Student: The target is a cupin type-2 domain-containing protein, with this sequence: MEGLKTKILTGLCGEKMMMVLNSTLPDHTVPTHSHPHEQIGMVYSGKAKLKIGDEERIVQKGDFYCIPANVPHSDTCIGDEPFVMLDIFYPVREDFVEKLKKMRR

The starting design is a 73-residue minibinder: MKLVFEKKVILKYDGAELTARLYLDEEKNQYRLEIEKIDPDGKTQKLPMEIDDADNEEEIIEVLERFLKIFNQ

The two are predicted to dock like this:
Amino acid sequence: MEGLKTKILTGLCGEKMMMVLNSTLPDHTVPTHSHPHEQIGMVYSGKAKLKIGDEERIVQKGDFYCIPANVPHSDTCIGDEPFVMLDIFYPVREDFVEKLKKMRR
Amino acid sequence: MKLVFEKKVILKYDGAELTARLYLDEEKNQYRLEIEKIDPDGKTQKLPMEIDDADNEEEIIEVLERFLKIFNQ
């Protein structure tokens, strides 16, 4: 595991938007990546160093973030609690849907 | 733009006002959603997202309602 857990809340059955809870575990960094999906959200719990494009800041519960399509981003969990993001993606992350389908035999 | 949905909650953990809004841009046939947080001390944060498919208004509203509900748990 990359220290990232994703719990899909909406977007599994032909919807156009996806909402998820994404968790980065203590002692883990989600490495820099990008995707064509727009992503917005709020920090649900925990604290992290969040890098979006060239900007970097410490975020915690109640802080907002916007990750435009194809902008590189990463996060590093700070402290002993998981960093949890409540995210909305547009369009749906089909890669998440396919991964979940493989797990549900 | 035309406002087609708005819902506000007061967050239990800090007393901030969290508002979700959905606008229809009739000229572009697109939606714009916004989530706004206003803290008790007046600090304001806003998240916009553009949705270029006019055929998913009910889905967007459902997502916004669930976002507010989940975050206020």

How does it sit on the target?

Tutor: All structures and binding effects here are computed rather than measured. The binder's fourth strand runs along the target from G62 and F64, past I40, to Y90. Its helix lies across the target's M17, M19, M42, L86 and I88, and reaches the loop holding E15 and K16.

Student: The first round mutates Q to D at position 45, in the fourth strand. The glutamine rests on the target's F64 and hydrogen-bonds to the backbone of G62 and F64. Does the variant bind more tightly or more loosely than the start?

Tutor: Far more loosely, by prediction, and it has no reliable bound pose. Aspartate is shorter and cannot donate hydrogen bonds as an amide does, so it probably loses the hold on that backbone.

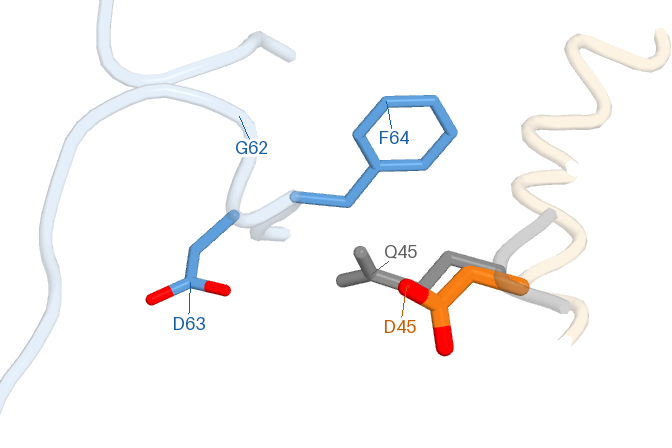
Q to D at position 45, overlaid on the earlier pose, with the old side chain gray, the new one orange and the target's G62, D63 and F64 blue. In every panel, a dashed line is a polar contact in that particular model; the text follows the consensus of the predictions, so the two can differ.

Student: Next is I to E at position 51, where the isoleucine touches the target's M17 and Y90. Is that a downgrade from the best design so far?

Tutor: Yes, a large predicted downgrade, with no dependable placement on the target. The likely cost is putting a charge against a methionine and an aromatic ring, which suit a greasy neighbor.

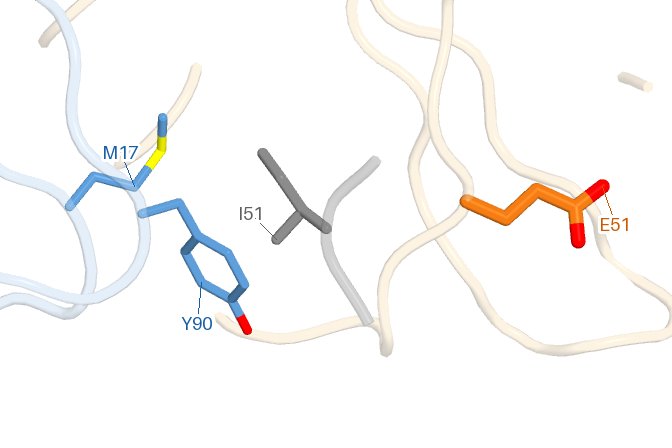
I to E at position 51, overlaid on the earlier pose beside the target's M17 and Y90.

Student: The binder's K37, in the third strand, lies against the target's M42 and F64. K to Q at position 37: keep or toss?

Tutor: Toss; predicted binding worsens sharply, and the pose becomes uncertain. Lysine's long hydrocarbon stem may serve as a nonpolar contact here, and glutamine brings its polar end closer in.

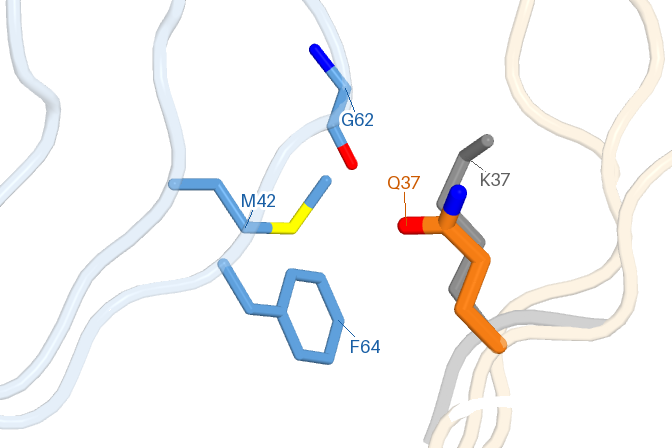
K to Q at position 37, overlaid on the earlier pose near the target's M42, G62 and F64.

Student: In the helix, E59 touches the target's E15, K16 and M17 and hydrogen-bonds to the backbone of the latter two. Does E to G at position 59 hurt or help?

Tutor: It is predicted to hurt badly, leaving no trustworthy complex. Glycine has no side chain to grip that loop and also tends to loosen helices, so either effect could be responsible.

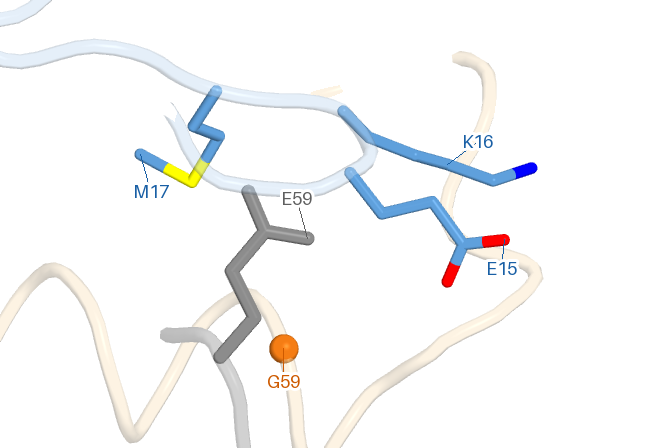
E to G at position 59, with the target's E15, K16 and M17.

Student: Back to the glutamine that bonds to the backbone of the target's G62 and F64. Does Q to T at position 45 reduce binding?

Tutor: Yes, computed binding falls steeply, and no clear pose emerges. Threonine can donate a hydrogen bond, but it is short, like aspartate. Together they suggest that this site needs glutamine's reach as well as its polarity.

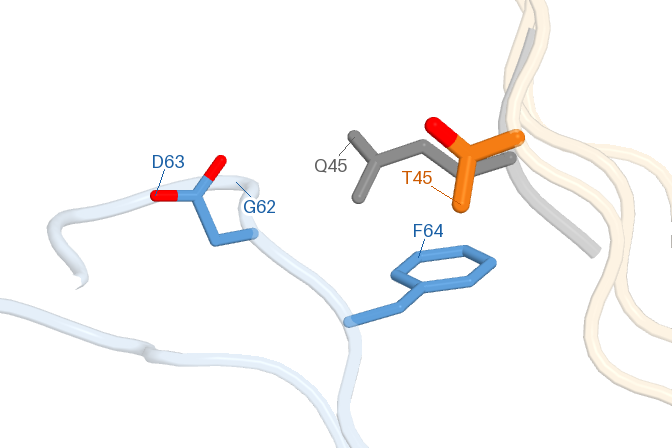
Q to T at position 45, overlaid on the earlier pose by the target's G62, D63 and F64.

Student: The helix's F67 nestles among the target's M19, M42, L86 and I88. With F to Y at position 67, is binding tighter or looser?

Tutor: Much looser in the prediction, with no credible placement. Only a hydroxyl is added, but this nonpolar patch probably offers it neither room nor a good hydrogen-bond partner.

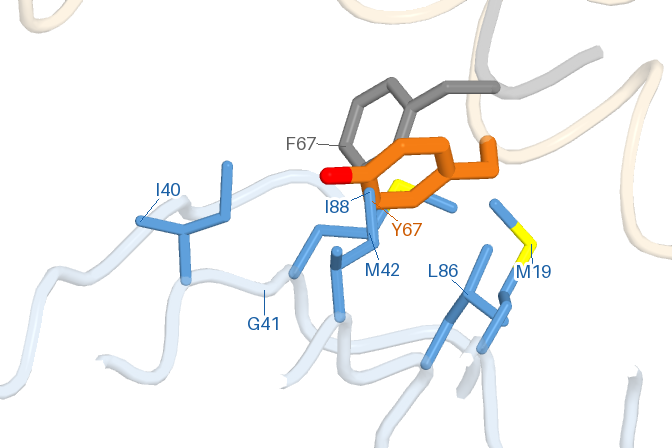
F to Y at position 67, among the target's M19, I40, G41, M42, L86 and I88.

Student: Y13, in a binder loop, leans on the target's K61. Should Y to R at position 13 count as a downgrade?

Tutor: Yes, a severe one is predicted, and the new contacts cannot be read reliably. An aromatic ring makes a good surface for a lysine, whereas arginine plausibly repels it.

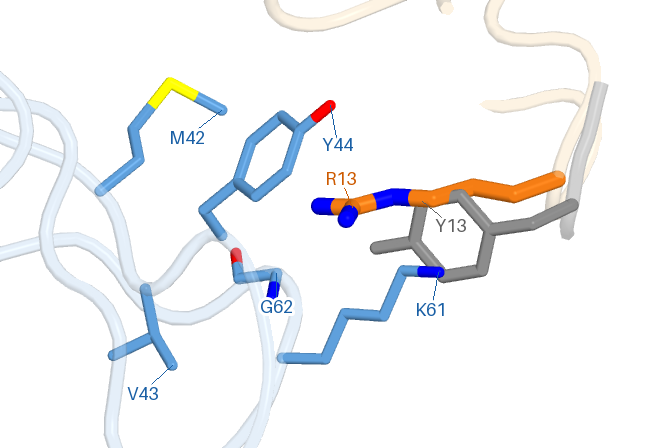
Y to R at position 13, with the target's M42, V43, Y44, K61 and G62.

Student: D52, in the fourth strand, hydrogen-bonds to the target's Y90. D to L at position 52: keep or toss?

Tutor: Toss; modelled binding is far worse, without a settled pose. Leucine's side chain cannot form hydrogen bonds, so the loss of a polar link is a likely cause.

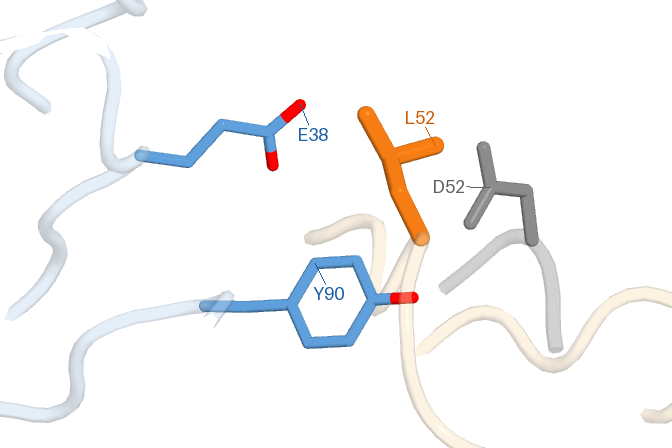
D to L at position 52, overlaid on the earlier pose near the target's E38 and Y90.

Student: The helix's I70 contacts the target's L86. Does I to K at position 70 hurt or help?

Tutor: It hurts greatly, by prediction, and leaves the binder's placement in doubt. Lysine presumably spoils a hydrophobic contact by bringing in a charge that prefers water.

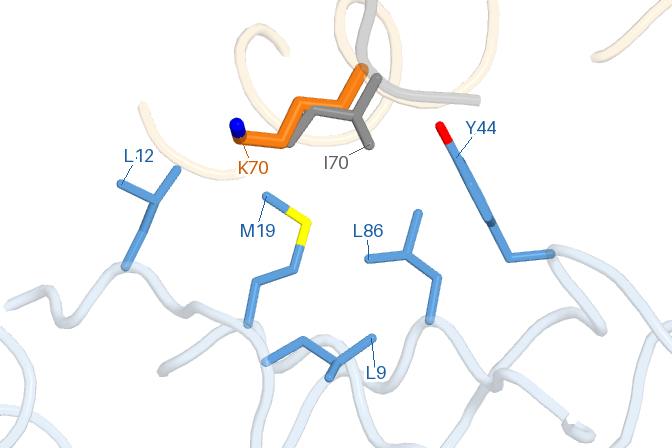
I to K at position 70, with the target's L9, L12, M19, Y44 and L86.

Student: M49, in the fourth strand, reaches the target's E38, Q39, I40, I88 and Y90. Does M to L at position 49 reduce binding?

Tutor: No, predicted binding holds about level. Leucine touches just E38 and I40 of that group, while the binder's L47 trades the target's Y65 for C66. A compact nonpolar side chain seems sufficient here. With no gain, the start remains the best design so far.

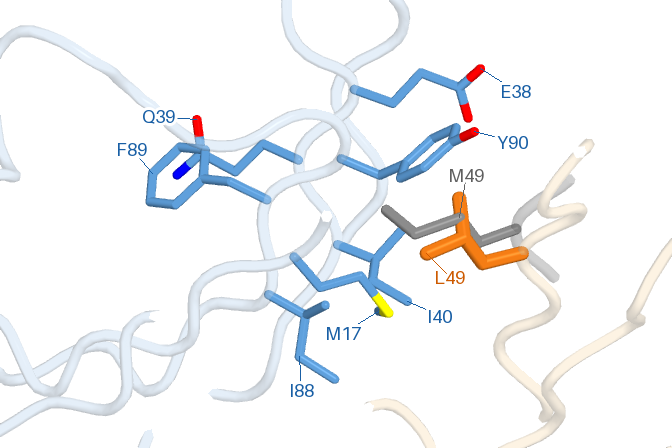
M to L at position 49, with the target's M17, E38, Q39, I40, I88, F89 and Y90.

Student: Take that same methionine, beside the target's E38 and I40. Does M to E at position 49 make binding tighter or looser?

Tutor: Far looser, as computed, with no convincing pose. Glutamate is similar in length, so charge is the likely trouble: it would sit among nonpolar residues and next to the target's negative E38.

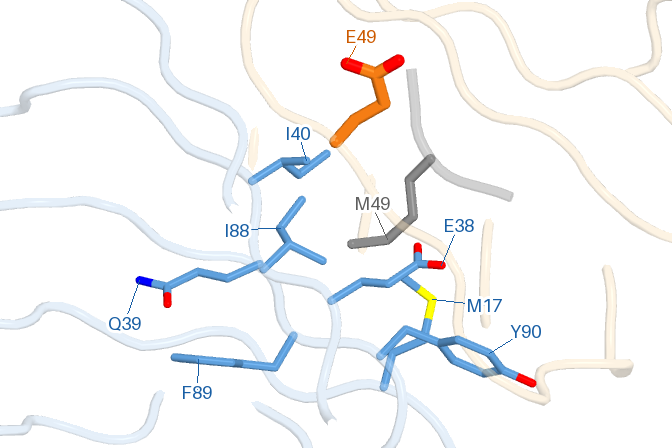
M to E at position 49, overlaid on the earlier pose with the target's E38, I40, I88 and Y90 among the residues drawn.

Student: Return to the lysine lying on the target's M42 and F64. Is K to Y at position 37 a downgrade?

Tutor: Yes, a large one in the prediction, and the complex is too uncertain to interpret. Since both glutamine and a bulky ring do poorly, the site may want lysine's slender, flexible shape, its charge, or both.

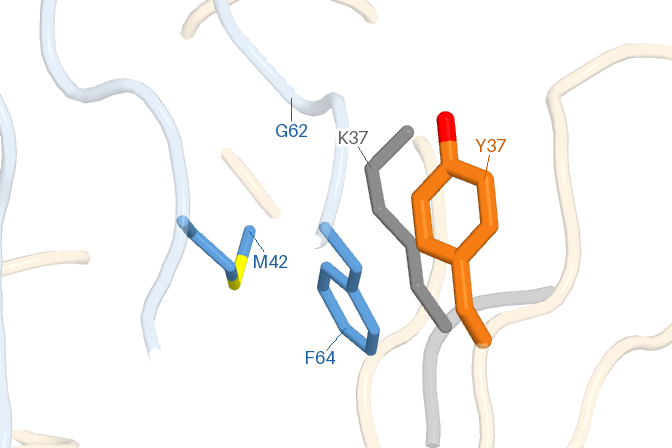
K to Y at position 37, overlaid on the earlier pose near the target's M42, G62 and F64.

Student: L33, in the third strand, only grazes the target's M17 and I40. L to I at position 33: keep or toss?

Tutor: Keep; predicted binding improves, making this the best design so far. Isoleucine merely brushes M17, but the binder's D52 gains a backbone hydrogen bond to the target's Y90. Isoleucine branches near the backbone and favors strands, so it may help indirectly by steadying the binder's sheet.

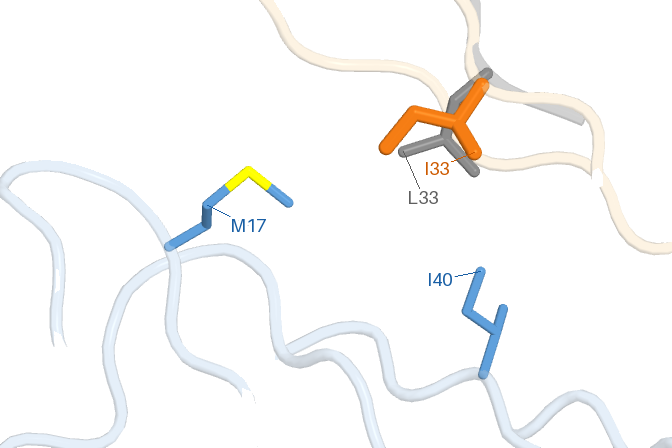
L to I at position 33, with the target's M17 and I40.

Student: With I33 carried forward, the fourth strand's L47 sits against the target's I40, G41, F64 and C66. Does L to I at position 47 hurt or help?

Tutor: It hurts predicted binding a great deal. Isoleucine retains only I40 and F64. Elsewhere, the binder's D52 and D53 lose backbone hydrogen bonds to the target's Y90 and K16 respectively, and its I70 leaves the target's L21. Leucine's shape probably fills this spot in a way that seats the wider interface.

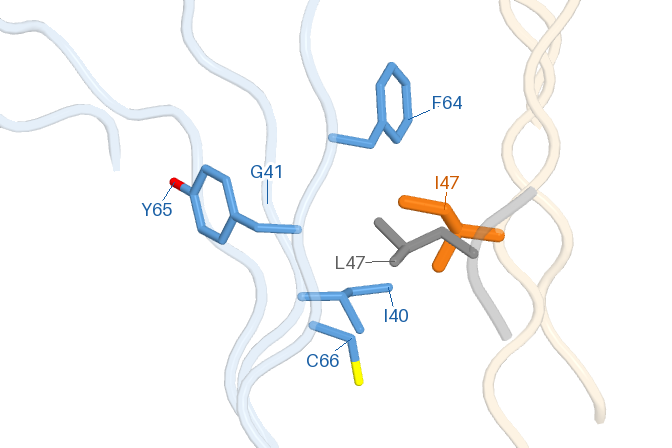
L to I at position 47, with the target's I40, G41, F64, Y65 and C66.

Student: Next door, P48 makes only glancing contact with the target's I40. Does P to T at position 48 reduce binding?

Tutor: No, it increases predicted binding, so T48 joins I33 in the best design so far. Threonine hardly meets I40 either, so contacts don't explain the gain. Proline disrupts strands and threonine suits them, which may help the flanking L47 and M49 lie in place.

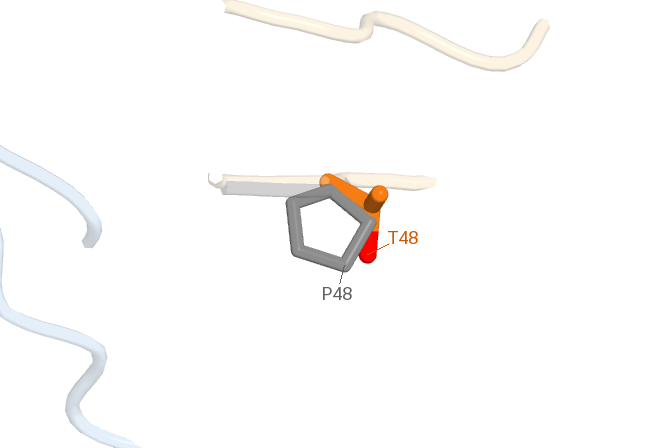
P to T at position 48, with no target residue close enough to be drawn.

Student: In that design, M49 touches the target's E38, I40, I88 and Y90. With M to Y at position 49, is binding tighter or looser?

Tutor: Looser, by prediction. Tyrosine hydrogen-bonds to E38 and still touches it, I40 and Y90, but loses I88. The binder's E59 gains contact with the target's K16, while its L18 and L47 lose the target's F64 and G41 respectively, and D52 loses a backbone hydrogen bond to K16. Leucine also gives up I88 without harm, so the ring's bulk shifting the interface is the likelier cause.

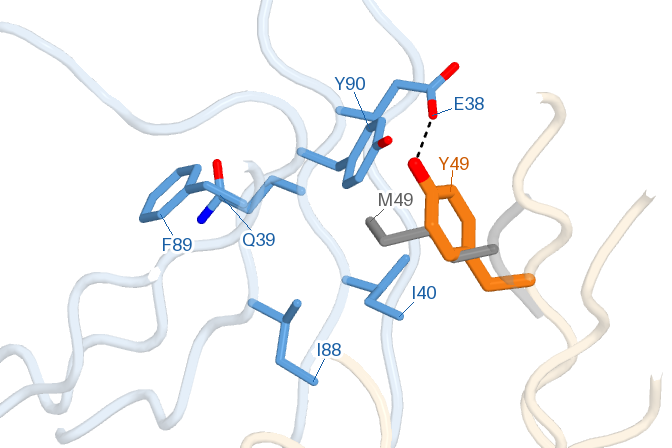
M to Y at position 49, with the target's E38, Q39, I40, I88, F89 and Y90.

Student: The helix's E62 rests against the target's L12. Is E to Y at position 62 a downgrade?

Tutor: No, essentially a lateral move in predicted binding, and glutamate stays. Tyrosine touches the same L12, which suggests a tolerant spot at the rim of the interface.

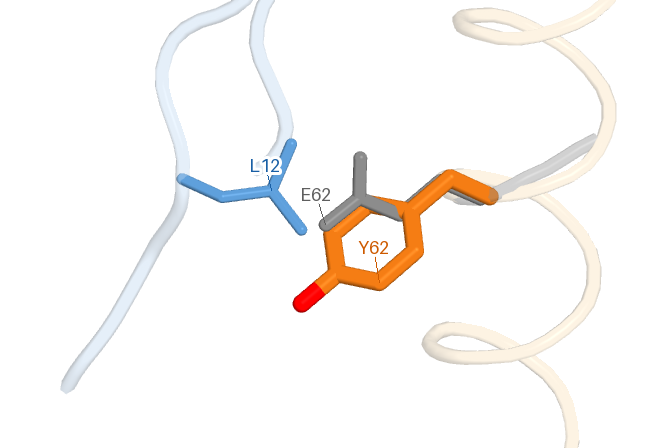
E to Y at position 62, beside the target's L12.

Student: Which design comes out best overall?

Tutor: The one with L to I at position 33 and P to T at position 48. It ranks far above the start, with a confidently predicted interface: MKLVFEKKVILKYDGAELTARLYLDEEKNQYRIEIEKIDPDGKTQKLTMEIDDADNEEEIIEVLERFLKIFNQ

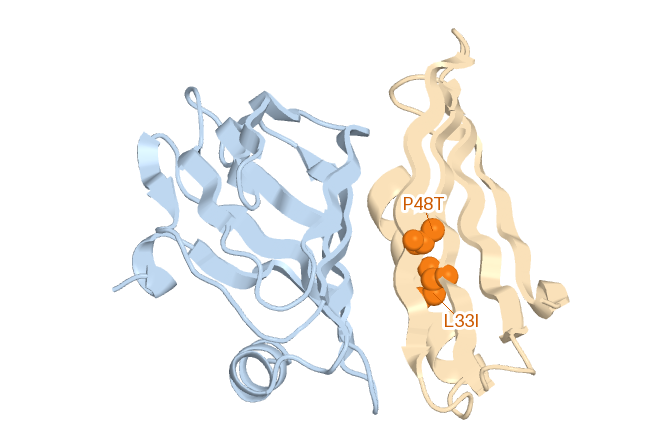
The whole final complex, with the target pale blue, the binder pale orange and the side chains that differ from the start as orange spheres.

Student: So what does this target want from a binder?

Tutor: The predictions favor a closely fitted hydrophobic center. On the binder's strand, that means leucine at 47 against the target's I40 and F64, methionine or leucine at 49, and isoleucine at 51 against the target's Y90. On its helix, it means phenylalanine at 67 and isoleucine at 70, over the patch around the target's L86.

Around that center, they favor the binder's Q45 and E59 for reaching the target's backbone, D52 by the target's Y90, K37 across its M42 and F64, and Y13 against its K61. Binder positions 33 and 48 do better with strand-friendly residues, despite scarcely meeting the target.

They disfavor new charges at 49, 51 or 70, arginine at 13, shorter side chains at 45 or 59, and leucine at 52. Shape matters too: a ring at 37 or 49, a shifted branch at 47 and even one added hydroxyl at 67 are each predicted to weaken binding.